The starting design was a helical minibinder of 76 residues, modelled against the dUTPase of Listeria booriae.

Target sequence: MNIIKMLEMQNTVDTKILEKCKLSDDELFINLSIALVVEVAELANELQDFKHWKHSKKIDLIKTKEELADCIAFALALVNLDKEVVTENDIQRNFKMIDQIAADPSGTDFNDRLSTTSYLLRGASQIEEYKRSSMLFSLITFGVVNLGMSLNEIEDEYMKKSQINIQRQENNY

Starting binder sequence: SSSDEFFRRFKQSGIEVFAEEHGVDPDDVENGDLSDEQKREAKEMFISVLEFNPYFLHFMTPEQIRELIDFLNSNF

Every structure and every statement about binding here comes from computational prediction, not from measurement.

The binder's first helix lay along the target's R93 to F110. Its F6 and F10 covered target I101, with F10 also on M97, while R9, E20 and E21 formed salt bridges with target D104, K96 and R93, respectively. From the third helix, M45 and V49 leaned on target R93, and F52 reached V86, D90, N94 and F137. Binder N53, in the following loop, hydrogen-bonded to target N94 and T141. In the fourth helix, Y55 lay against target T116, S138, T141 and F142, F56 against I98 and I101, and H58 against S115, T116 and Y119.

The first trial made V17I, and the model suggested lower affinity than for the starting design. Valine in this first-helix position rested on target R93 and K96; isoleucine kept them and also reached M97. The contacts did not explain the decline, a reminder that touching more of a target need not help.

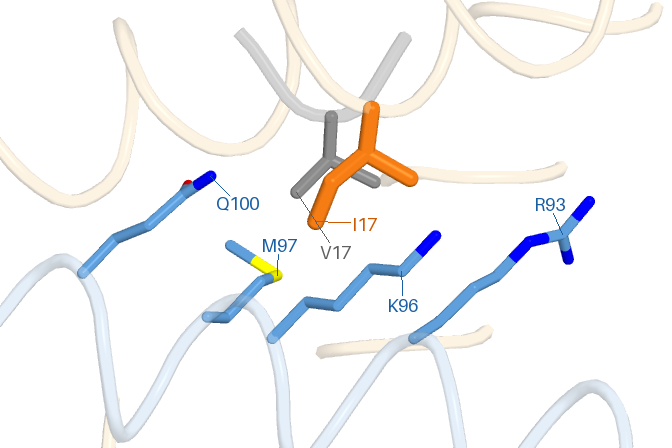
V17I beside target R93, K96 and M97, with the old side chain in gray, the new one in orange and target residues in blue. Here and below, any dashes link polar atoms that lie close in one sampled model; the discussion ignores those that don't recur across predictions.

With R9E+H58R, predicted target engagement fell far below the running best, and no reliable pose emerged. R9 had paired with target D104, hydrogen-bonded to the backbone of I101 and D104, and lain against F110. H58 had hydrogen-bonded to target S115. This trial could not apportion the damage between the substitutions.

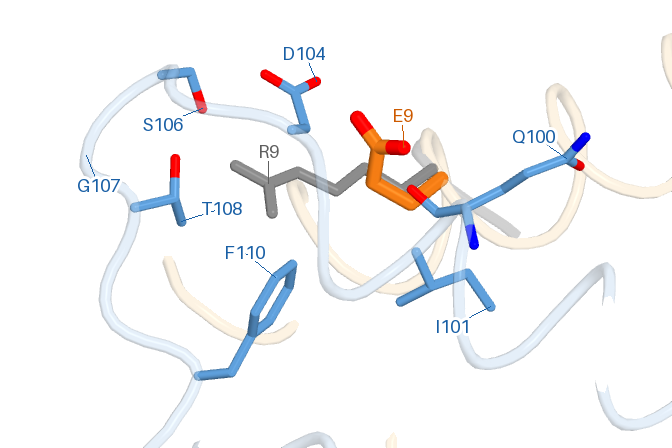
R9E, with the variant laid onto the earlier pose, near target I101, D104 and F110.

For R9E alone, the computed change in binding was a decrease. Glutamate put a negative charge beside target D104 and could not donate arginine's hydrogen bonds to the backbone. The milder loss suggested that H58R had added harm in the previous trial.

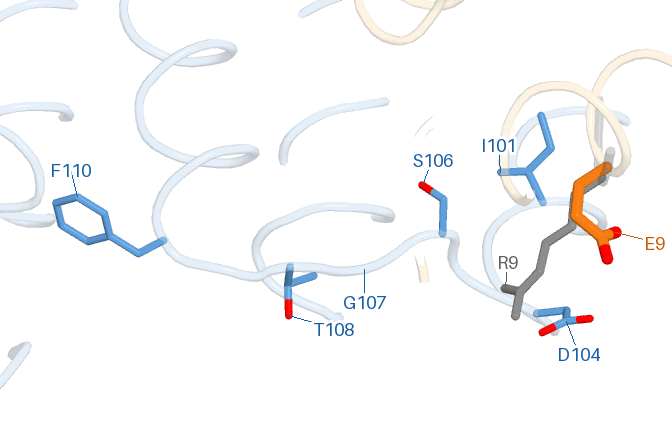
R9E near target I101, D104 and F110.

V17A would probably compromise binding, according to the model. Alanine only grazed target R93 and K96, and binder S13 lost its hydrogen bond to Q100. With both a larger and a smaller residue faring worse, valine seemed well sized for the spot.

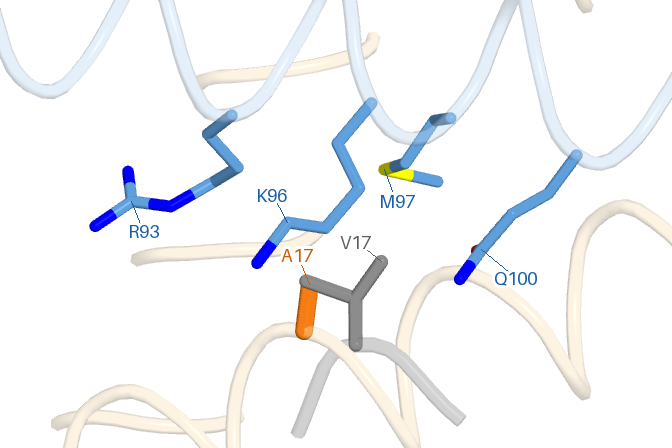
V17A near target R93, K96 and Q100.

Compared with the running best, the binder carrying F52L showed a predicted gain in affinity. Leucine retained the ring's contacts with target V86, D90, N94 and F137, and its backbone gained a hydrogen bond to S134. Binder S48 also bonded to D90. The smaller hydrophobic side chain may have let the third helix settle better, and F52L was carried forward.

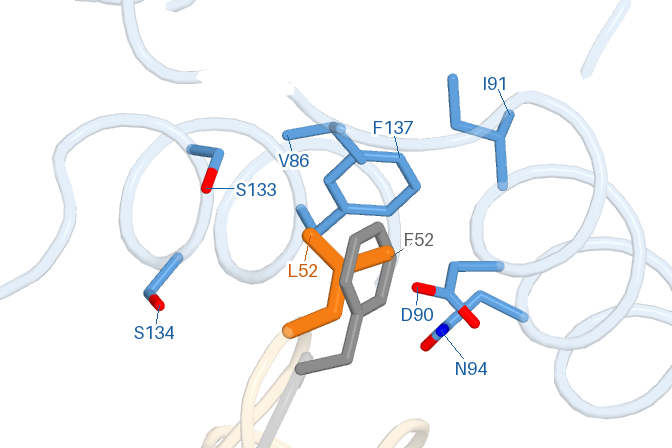
F52L among target V86, D90, N94, S134 and F137.

The model suggested that V49L+H58F left affinity much lower than before. Leucine at 49 touched target R93 as well as M97, but phenylalanine at 58 kept only Y119, giving up S115 and T116. Across the interface, binder R9 lost its hold on target I101. The added bulk may have shifted the binder, though neither substitution was isolated.

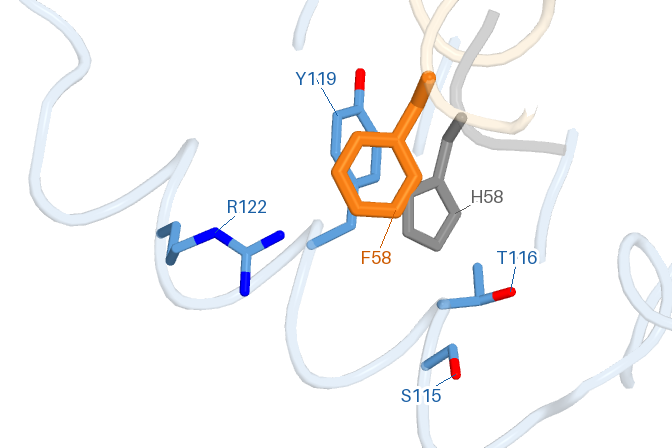
H58F near target S115, T116 and Y119.

L52E sharply reduced predicted engagement. Glutamate found a salt bridge to target K131 and a hydrogen bond to S133, but it abandoned leucine's packing on V86 and F137 and sat near the acidic E84 and D90. New polar bonds apparently could not pay for lost hydrophobic contact and charge repulsion.

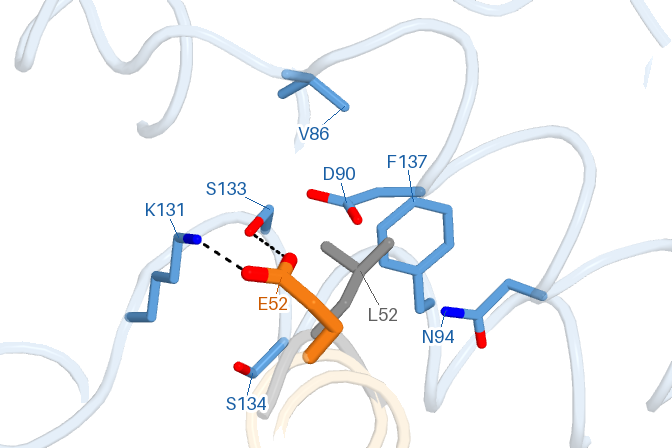
L52E near target V86, D90, K131, S133 and F137.

For E21D+M45E, the computed change in binding was a decrease. The shorter aspartate at 21 left target R93 and paired with K96, while glutamate at 45 took over the salt bridge to R93. Both basic residues still had partners, so the contacts offered no clear cause.

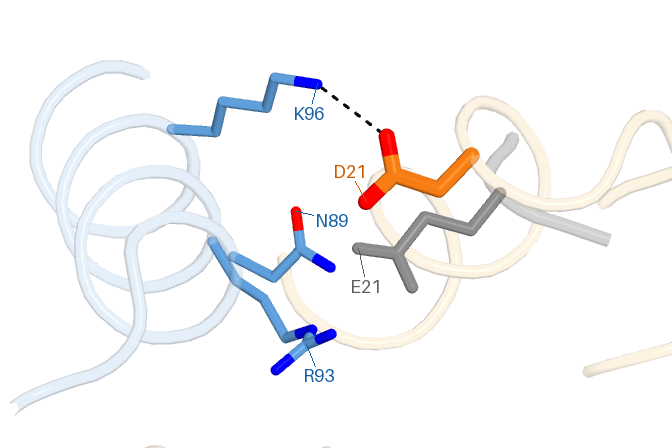
E21D near target R93 and K96.

Binding would probably be weakened by E21K, the model indicated. Glutamate had both rested on target R93 and neutralized it, whereas lysine brought a like charge alongside. Taken with the previous trial, this suggested that position 21 suited an acid long enough to reach R93.

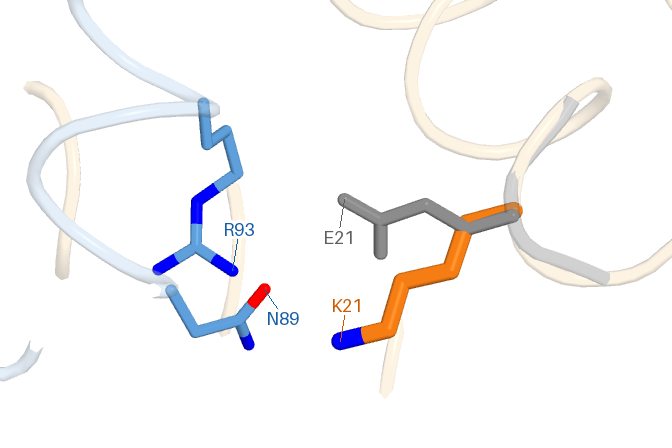
E21K near target N89 and R93.

The binder carrying F59S showed higher predicted affinity than the running best. This fourth-helix phenylalanine had lain against target F110 and N111, and serine made no lasting contact. Elsewhere, binder S13 regained its hydrogen bond to Q100, N53 returned against N94, and the Y55 backbone bonded to Y119. Removing the ring may have eased the fit, although the same changes had accompanied E21K without benefit. F59S joined F52L in the running best.

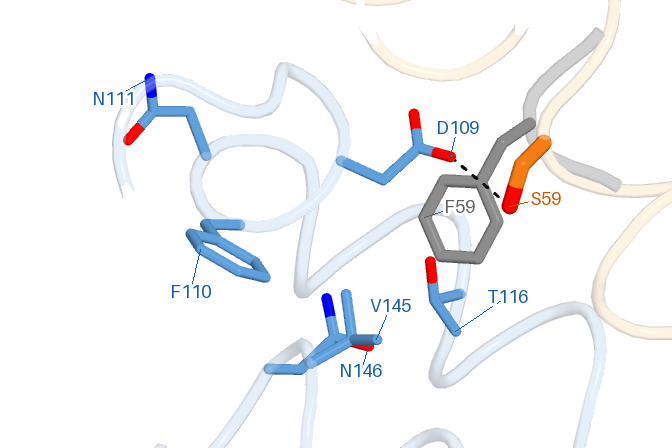
F59S near target F110 and N111.

The model suggested that M45F+L57A left affinity about where it was. Phenylalanine at 45 kept methionine's contact with target R93 and added M97. Neither leucine nor alanine at 57, in the fourth helix, engaged the target steadily. The running best was retained.

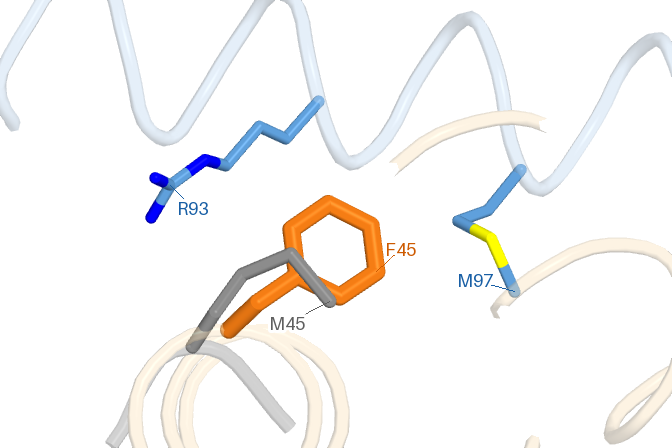
M45F beside target R93 and M97.

Predicted engagement dropped steeply with F10R, and the model could no longer place the binder with confidence. F10 had covered target M97 and I101. Burying a charged arginine against those nonpolar side chains would be costly, which plausibly accounted for the result.

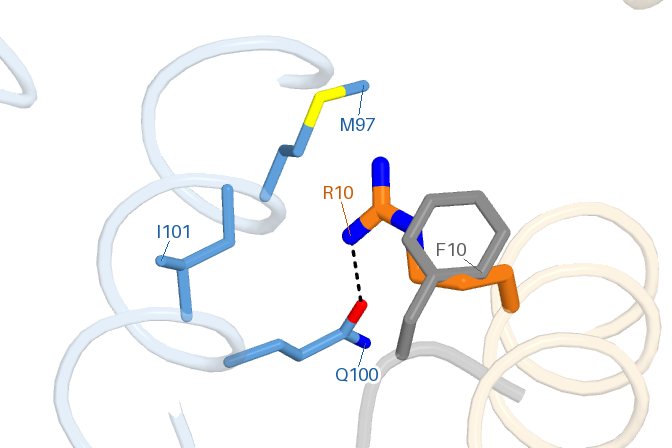
F10R near target M97, Q100 and I101.

For N53H, the computed change was a large decrease in binding, again without a dependable pose. The asparagine's compact amide had hydrogen-bonded to target N94 and T141 while resting against F137. Histidine can also form hydrogen bonds, but its larger ring probably could not meet the same geometry.

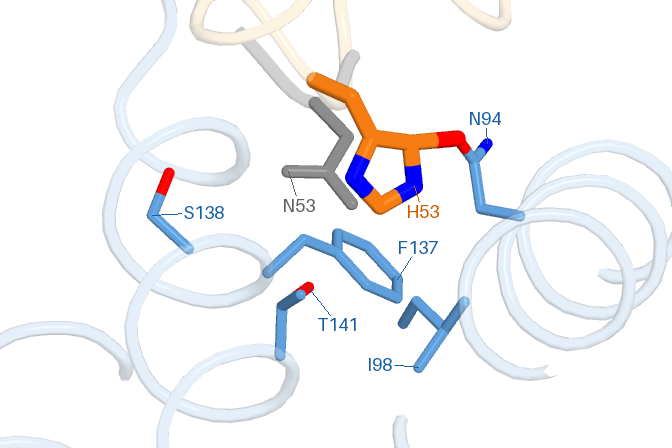
N53H among target N94, F137 and T141.

E30L+N73D would probably leave binding essentially untouched, by the model's estimate. These positions, in the binder's second and fifth helices, had no sustained target contact before or after. Neither substitution was kept.

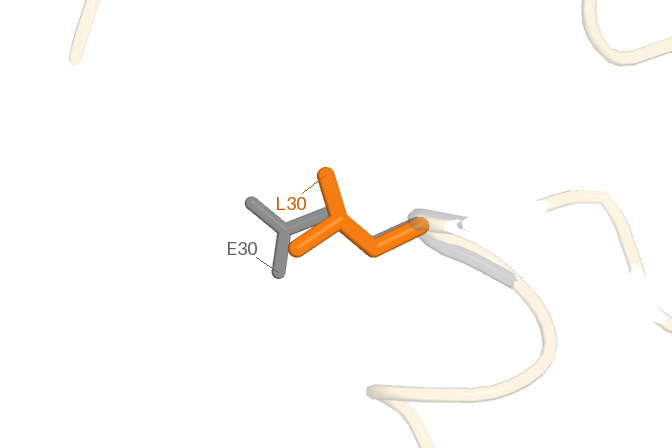
E30L, with no target residue close enough to be drawn.

Compared with the running best, the binder carrying M45F alone showed no appreciable change in predicted affinity and was not adopted. The ring again spanned target R93 and M97, while hydrogen bonds from binder S13 and H58 disappeared. Position 45 seemed to tolerate an aromatic without profiting from it, and L57A had apparently mattered little.

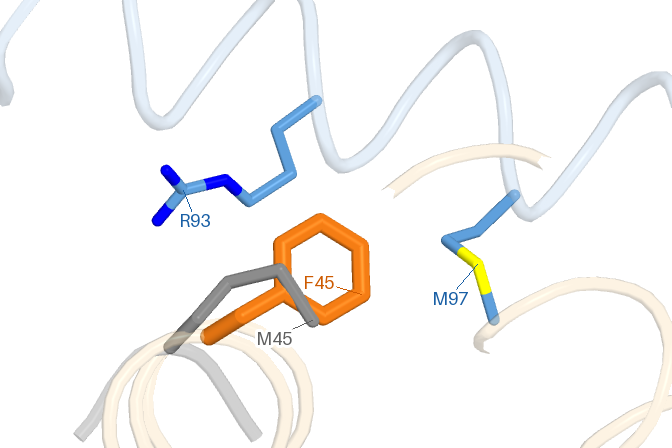
M45F against target R93 and M97.

The model suggested that S13A+E16R raised affinity, and both were kept. Alanine at 13 stayed on target M97 and Q100 without serine's hydrogen bond, and arginine at 16 lay against Q100, which glutamate had only brushed. Binder R8 now formed the salt bridge to target D104 in place of R9, and E5 bonded to S106. Alanine favors helices and suits a methionine neighbor, but either substitution could have produced the gain.

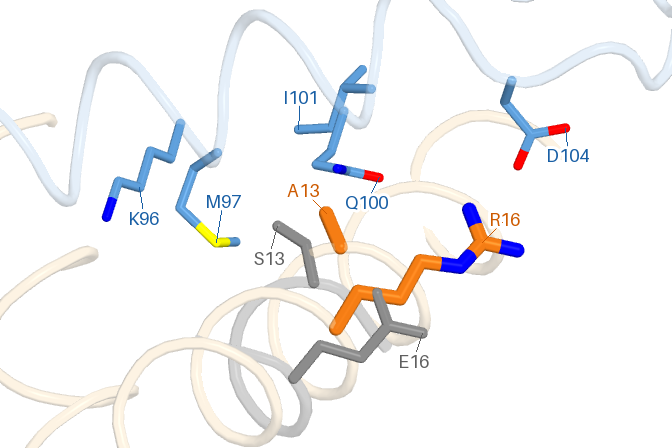
S13A+E16R near target M97, Q100 and D104.

The best design overall carried S13A+E16R+F52L+F59S. It had a confidently modelled interface and was predicted to bind far better than the starting design.

Final binder sequence: SSSDEFFRRFKQAGIRVFAEEHGVDPDDVENGDLSDEQKREAKEMFISVLELNPYFLHSMTPEQIRELIDFLNSNF

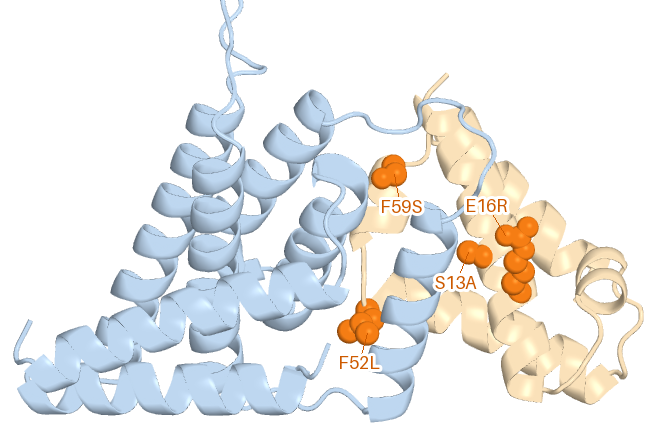
The final complex, with the target in pale blue, the binder in pale orange and side chains that differ from the start as orange spheres.

For this target, the predictions favored a hydrophobic center with matched polar groups around it. Binder F10 covered target M97 and I101, supported by F6 and F56, and Y55 lay against T141 and F142, though of these only F10 was varied. Position 52 preferred leucine against target V86 and F137, position 53 asparagine between N94 and T141, and position 17 valine. Around that center, the model favored arginine at 9 for the target's backbone near D104, glutamate at 21 for R93, serine over phenylalanine at 59, and alanine at 13 together with arginine at 16.

The predictions argued against charges at 10 or 52, like charges facing target D104 or R93, and a ring at 53. Replacing H58 also fared badly, but was only tried alongside other substitutions. Extra contact alone, as at 17 and 45, brought no predicted gain.